Reading the interface between a minibinder and a bacterial imine deaminase

The starting design is a 93-residue minibinder modelled against a bacterial reactive intermediate/imine deaminase. Every structure and outcome here comes from computation, not experiment.

Target sequence: MKKHLHTKNSPAAIGPYSQAVAIDNLVFLSGQIPLNNKGKMVEGTVEQQTQQIFSNIEAILMEGGGTLNDLVKLTVFLTSLDDFEVINKTMMSRLTRPYPARSCVEVSALPKGSTIEVEAIARIDSHTKLSN

Starting binder: LLEELRAALARVREAEAASDDSVESGFGENDYIPKRMYLESFLKAVEEEPDPDRRRRRLEALAESAARRAGGVYPNEIMRVIASLMLRYLESQ

Predicted structure:
Amino acid sequence: MKKHLHTKNSPAAIGPYSQAVAIDNLVFLSGQIPLNNKGKMVEGTVEQQTQQIFSNIEAILMEGGGTLNDLVKLTVFLTSLDDFEVINKTMMSRLTRPYPARSCVEVSALPKGSTIEVEAIARIDSHTKLSN
Amino acid sequence: LLEELRAALARVREAEAASDDSVESGFGENDYIPKRMYLESFLKAVEEEPDPDRRRRRLEALAESAARRAGGVYPNEIMRVIASLMLRYLESQ
């Protein structure tokens, strides 16, 4: 059964997309850029911005009955691969082993001038509809 | 211990309601969101998950995740206290 996840603890969807769509136990999250839950870009270091992205993902997953440790795949988009080690550091600080599968690529631009975007897939083993 | 968790949630909710949205914590996120979110999710599982094995697994996952949140690059002492309360609750069960 297809279900849309939404929480005010993560940036609102301001276009034709959902924060996440769940199909059975799989959760597909929209790409996250370092906006806070009021939709404002976080000012700060790349590390602080990356932490905000994971907090956004976390809030969405917790709405679905999971945590960051339910992540199975991350796709990381960077405007510079020089920031790759920041991603590693943040993942080590927020996740436990085993880590999700990961791709990381350099792109020419991201929405709102962001330097980082992360797309996530999770598996949340919640009993049918009890997470609500 | 459960009363301590409920009291912590009440304090976090009160502090969040009183906070000035024009002043940010320096990280661009509302500092109270993770505290409230973890406490709410933990208490929801205690109160609403009828299967004791599934309930314990959810509570353990939340406590472990809260501890990670508390001890990262930007340590959060209040999150550390919250995670400690969660772990103590689990030990009492």

The binder sits on the target through its second and third helices and adjoining loops. On helix 2, I33 and R36 meet target N9, while M37 and Y38 lie against target E58 and M62. On helix 3, R58 reaches target G65 and G66, R68 lies along target S93 to T96, and R69 pairs with target E58. In the loops, D21 forms a salt bridge with target K38, and F27 and Y74 rest on target Q48.

Each variant adds mutations to the reference, the best design so far. Residues belong to the binder unless marked as the target's.

1. Problem: Mutating G to R at position 28 and S to A at position 41 is predicted to impair recognition of the target. True? Solution: True, predicted recognition is impaired. G28 makes a backbone hydrogen bond to target N36, whereas R28 has no lasting contact. Position 41 only grazes target M62 either way. The loop may need glycine's flexibility to make that bond.

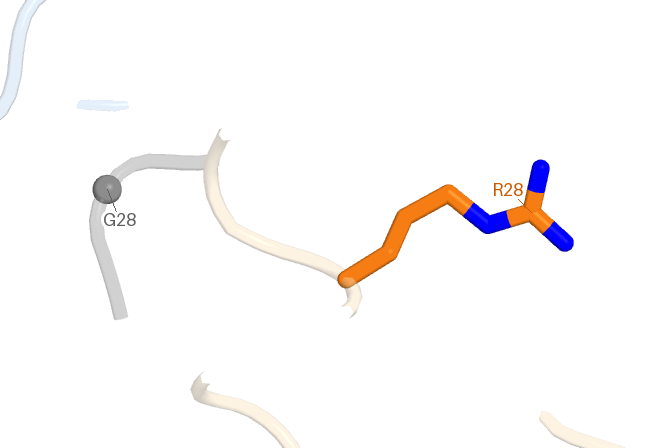
G to R at position 28, with the old binder overlaid on the new pose and no target residue near enough to draw; close-ups show old side chains in gray, new in orange and target residues in blue. Each close-up shows one of several predicted models, with close polar atoms joined by dashes; the text counts only contacts that most of the models share.

2. Problem: Describe the change in predicted affinity from F to E at position 27 and S to N at position 65. Solution: Predicted affinity falls. E27 loses the ring's packing against target Q48, and N65 trades packing on target T67 for a hydrogen bond to target N69. The salt bridge from R69 to target E58 also disappears, so the new bond probably fails to cover the losses.

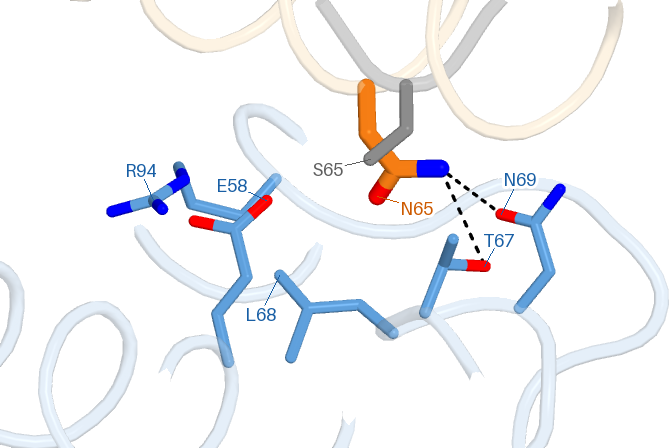
S to N at position 65, with target E58, T67, N69 and R94.

3. Problem: Do R to G at position 69 and Y to N at position 74 leave the target more firmly bound in the model? Solution: No, less firmly. R69 hydrogen-bonds to target S55, pairs with target E58 and lies against target R94 despite their like charges. Glycine keeps none of this, N74 loses the tyrosine's contact with target Q48, and the pose shifts. Both replacements are probably too short.

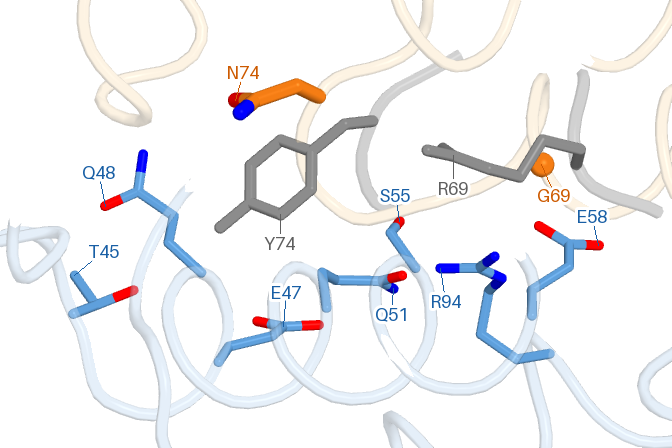
R to G at position 69 and Y to N at position 74, with target Q48, S55, E58 and R94.

4. Problem: Could F to K at position 27 and R to Q at position 58 weaken the predicted interaction? Solution: Yes, it likely weakens. K27 leaves target Q48 and only brushes target E43. R58 hydrogen-bonds to the backbone of target G65 and G66, while the shorter Q58 scarcely reaches target G65. The binder shifts, gaining a salt bridge from D20 to target K38 but losing the hold of I33 and R36 on target N9.

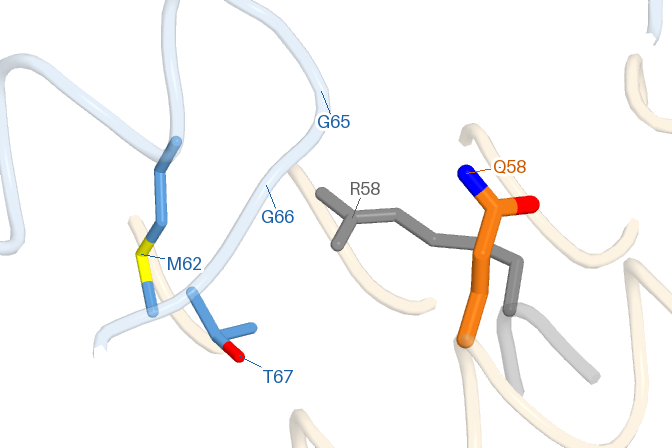
R to Q at position 58, with target M62, G65, G66 and T67.

5. Problem: Mutating L to Y at position 62 and E to R at position 64 is predicted to impair recognition. True? Solution: True, and severely: the model cannot place the binder reliably. L62 only skims target M62 and T67, and E64 skims target T96. Crowding by tyrosine or the charge reversal could be responsible, but such faint contacts do not settle it.

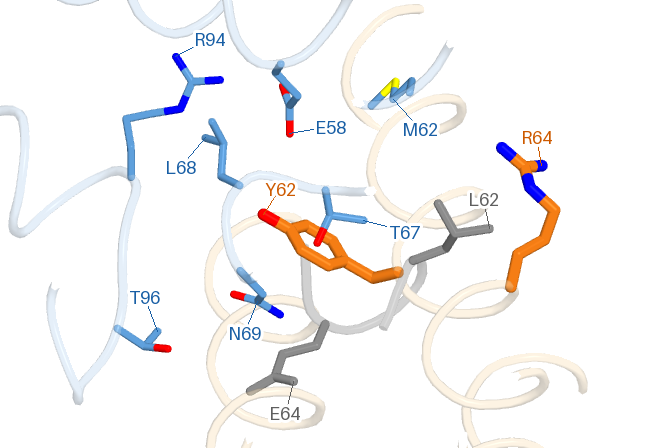
L to Y at position 62 and E to R at position 64, with target M62, T67, R94 and T96.

6. Problem: Describe the change in predicted affinity from E to K at position 64 and R to K at position 69. Solution: Predicted affinity falls sharply. The binder adopts a different pose in which neither lysine holds the target. Lysine keeps the charge of R69 but lacks its flat, branched tip, which may be needed to engage target S55, E58 and R94 together. The reversal at position 64 may also contribute.

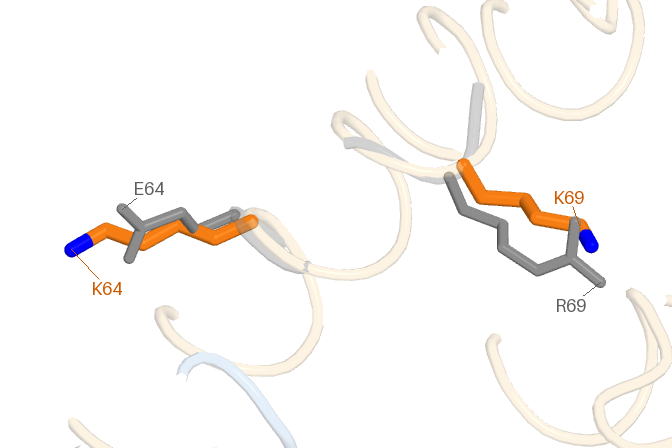
R to K at position 69 and E to K at position 64, with the old binder overlaid on the new pose and no target residue within drawing range.

7. Problem: Do E to D at position 64 and R to E at position 69 give firmer predicted binding? Solution: No, much weaker, with no dependable pose. D64 keeps its charge, while E69 would put an acid where arginine pairs with target E58. Repulsion is a plausible cause, though the shortening at position 64 is not tested alone.

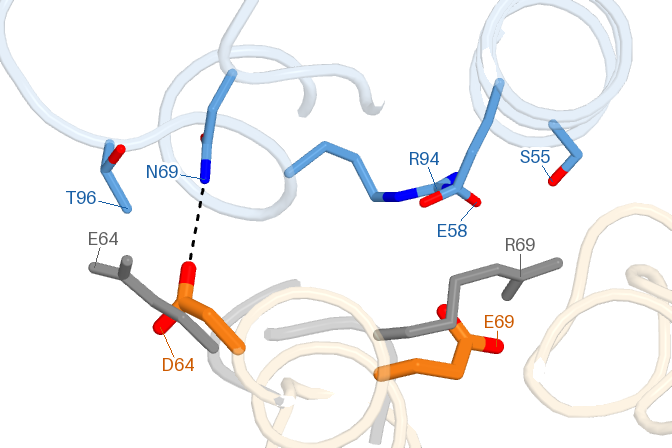
R to E at position 69 and E to D at position 64, with target S55, E58, R94 and T96.

8. Problem: Could E to S at position 29 and I to Q at position 33 weaken the predicted interaction? Solution: Yes, it likely does. Position 29 touches the target only lightly before and after. I33 packs against target N9 and N37, and Q33 hydrogen-bonds to both, to the former through its backbone. Those bonds may not repay the cost of stripping water from a polar side chain.

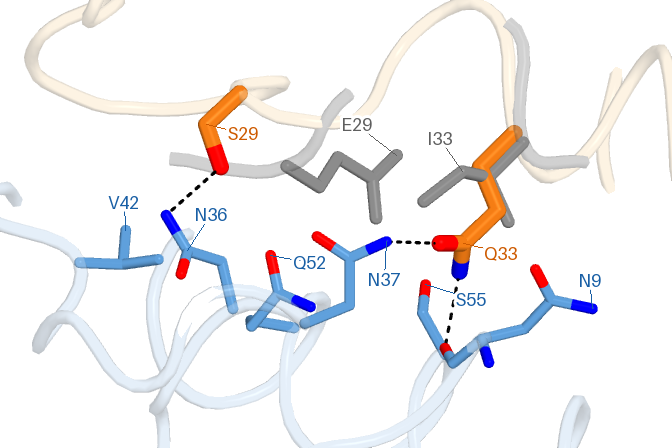
I to Q at position 33 and E to S at position 29, with target N9, N36, N37 and Q52.

9. Problem: Mutating R to K at position 58 and V to I at position 73 is predicted to impair recognition. True? Solution: True, by a wide margin. I73 gains packing against target E47, but K58 loses the backbone bonds to target G65 and G66, and M37 comes off target E58. Glutamine also loses those bonds, suggesting that arginine's reach and multiple donors matter more than charge alone.

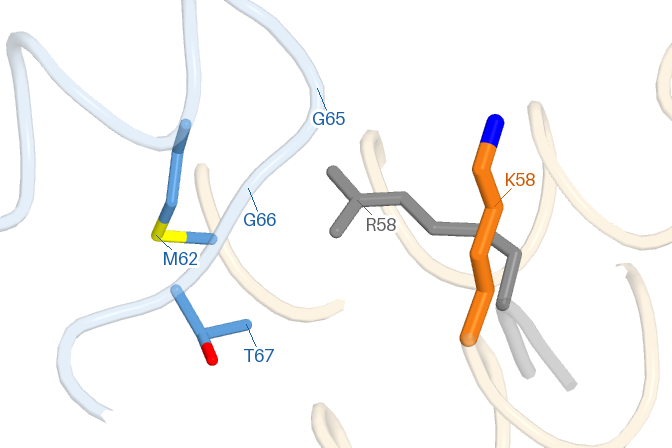
R to K at position 58, with target M62, G65, G66 and T67.

10. Problem: Describe the change in predicted affinity from N to Q at position 30 and R to Q at position 68. Solution: Predicted affinity rises, and this variant becomes the reference. Position 30 has no stable contact either way. Q68 packs less widely than arginine, but keeps the backbone bond to target L95 and adds one to target R94. R58 also gains a backbone bond to target M62. A neutral amide may suit the neighbourhood of positive target R94, although the two mutations are not separated.

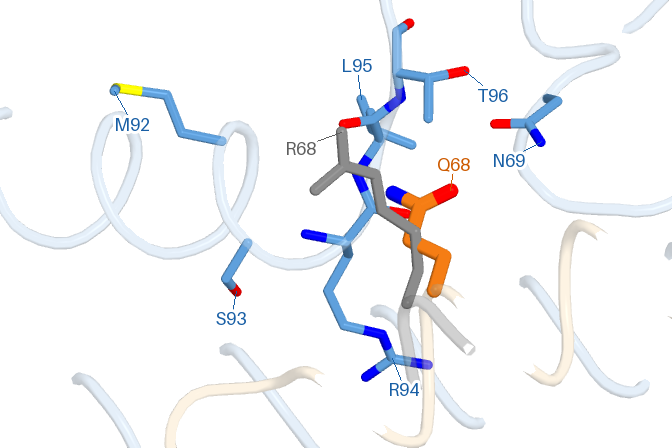
R to Q at position 68, with target S93, R94, L95 and T96.

11. Problem: Do A to L at position 15 and V to N at position 23 leave the target more firmly bound in the model? Solution: No, about as firmly, so the reference stays. Neither the helix 1 site nor the loop site holds the target before or after.

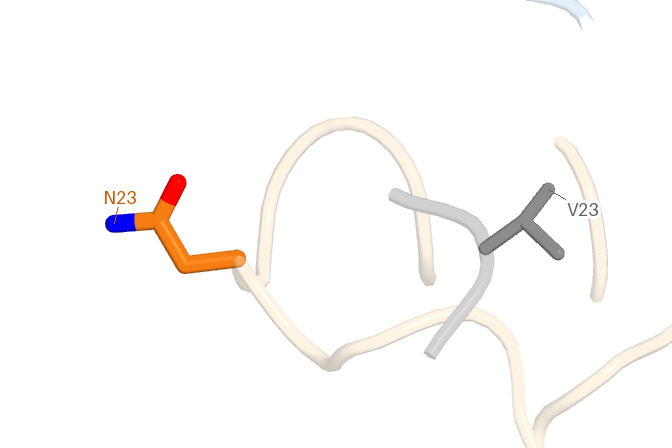
V to N at position 23, with the old binder overlaid on the new pose and no target residue close enough to show.

12. Problem: Could R to F at position 36 and E to Q at position 64 weaken the predicted interaction? Solution: Yes, greatly. Phenylalanine cannot replace the hydrogen bond from R36 to target N9, and position 64 remains marginal. The pose shifts, I33 leaves target N9, and R58 loses its backbone bonds to target M62 and G66. R36 may help position the whole binder.

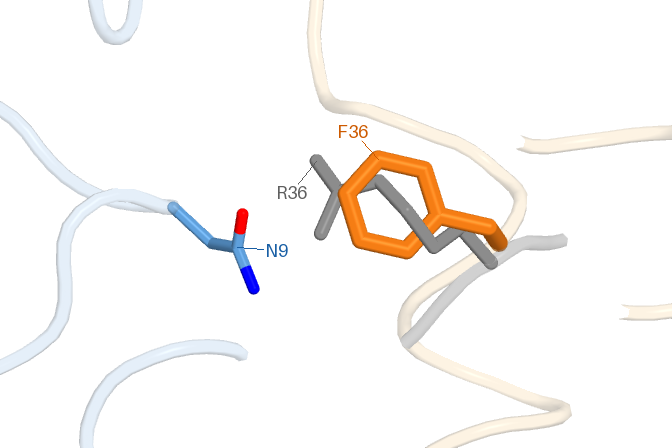
R to F at position 36, with target N9.

13. Problem: Mutating Y to N at position 38 and Q to T at position 68 is predicted to impair recognition. True? Solution: True, drastically, and no reliable pose emerges. In the reference, Y38 hydrogen-bonds to target E58 and packs against it and target M62, while Q68 bonds to the target backbone. Both replacements are shorter and may fail to reach these partners.

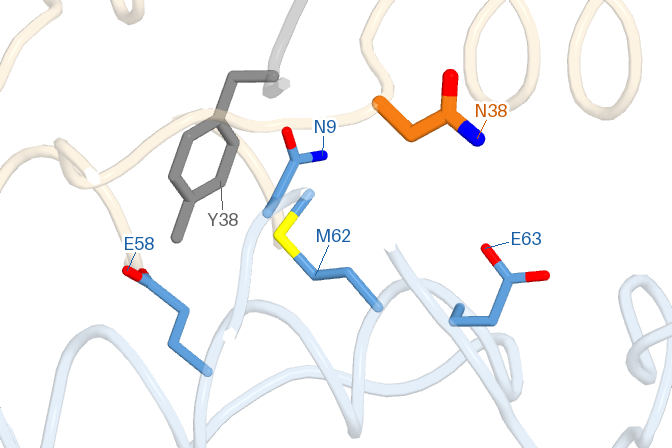
Y to N at position 38, with the variant overlaid on the earlier design's pose beside target N9, E58, M62 and E63.

14. Problem: Describe the change in predicted affinity from V to L at position 23 and R to E at position 69. Solution: Predicted affinity drops steeply. Position 23 stays out of steady contact. E69 forms a salt bridge with target R94, but loses the bond to target S55 and sits near the like charge of target E58, and the pose shifts. Pairing with target E58 appears to matter more than relieving repulsion from target R94.

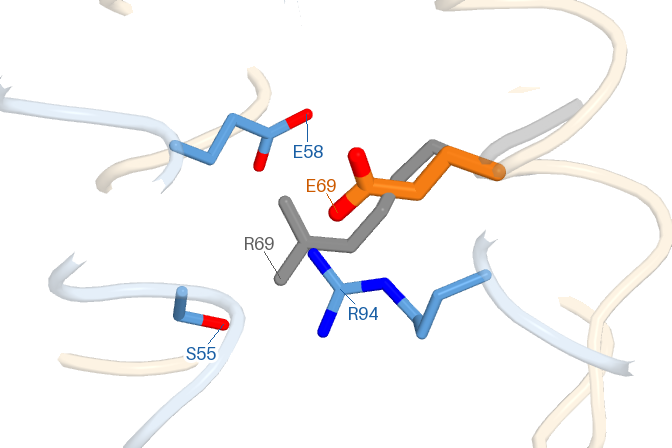
R to E at position 69, with target S55, E58 and R94.

15. Problem: Do E to D at position 24 and G to A at position 26 give firmer predicted binding? Solution: Yes, and this variant becomes the reference. Neither loop position holds the target before or after, and R58 loses its bond to target M62, so these contacts do not explain the gain. Alanine might restrain the loop in a useful shape.

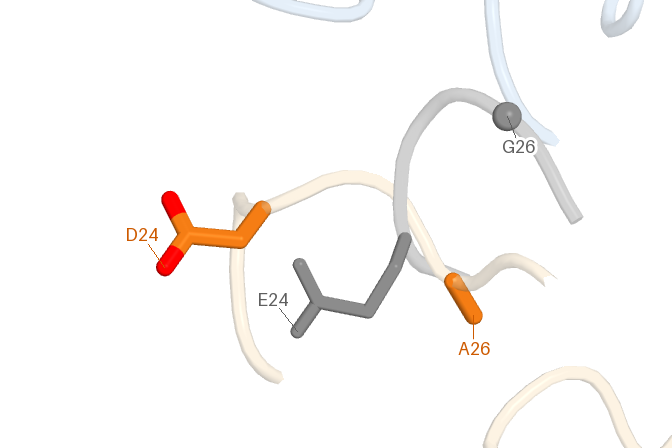
E to D at position 24 and G to A at position 26, with the old binder overlaid on the new pose and no target residue near enough to appear.

16. Problem: Could V to Y at position 23 and F to P at position 27 weaken the predicted interaction? Solution: Yes, greatly, leaving no trustworthy pose. In the present reference, V23 rests on target K40, and F27 on target V42 and Q48. Proline removes the aromatic ring and constrains the backbone, while tyrosine may crowd its site.

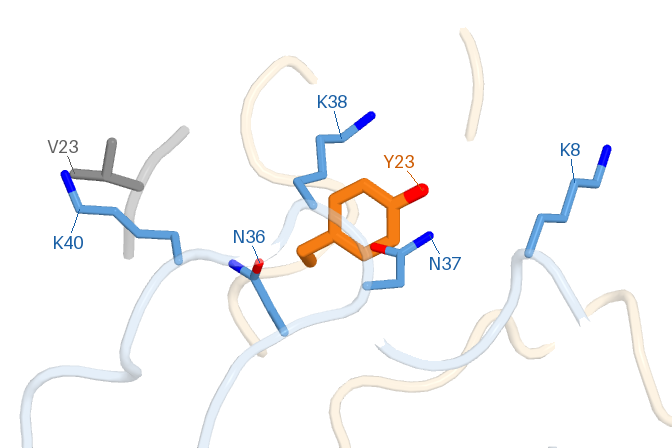
V to Y at position 23, with the variant overlaid on the earlier design's pose beside target N36, N37, K38 and K40.

The best design is variant 15, which carries E to D at position 24, G to A at position 26, N to Q at position 30 and R to Q at position 68. Its modelled interface is confident, and its predicted binding is far better than the starting design's.

Final binder: LLEELRAALARVREAEAASDDSVDSAFGEQDYIPKRMYLESFLKAVEEEPDPDRRRRRLEALAESAAQRAGGVYPNEIMRVIASLMLRYLESQ

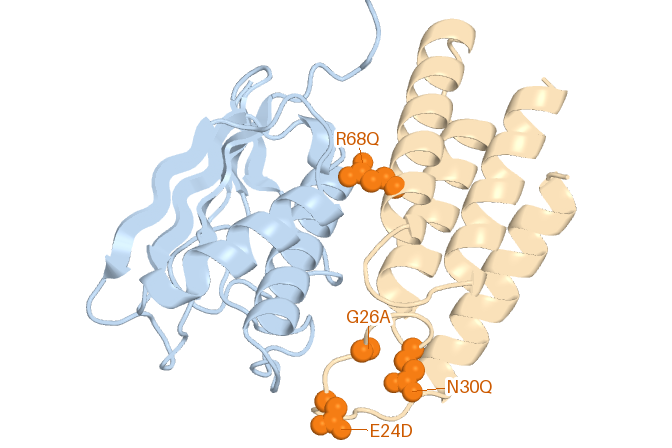
The final complex, with the target in pale blue, the binder in pale orange and side chains that differ from the start as orange spheres.

Because mutations come in pairs, preferences at single positions are inferences. On helix 3, the predictions favor arginine at 69 for target S55 and E58, arginine at 58 for the backbone around target G65, and glutamine at 68 for the backbone at target R94. On helix 2, they favor nonpolar I33 and hydrogen-bonding R36 at target N9, with M37 and Y38 covering target E58 and M62. In the loops, they favor aromatic rings at 27, for target V42 and Q48, and at 74, for target E47, along with acidic D21 for target K38 and a loop bearing D24, A26 and G28.

The predictions disfavor lysine in place of R58 or R69, an acid facing target E58, shorter side chains at 38 or 74, and loss of the ring at 27. Position 64 also warrants caution: it scarcely touches the target, yet every variant that replaces its glutamate fares far worse in the model.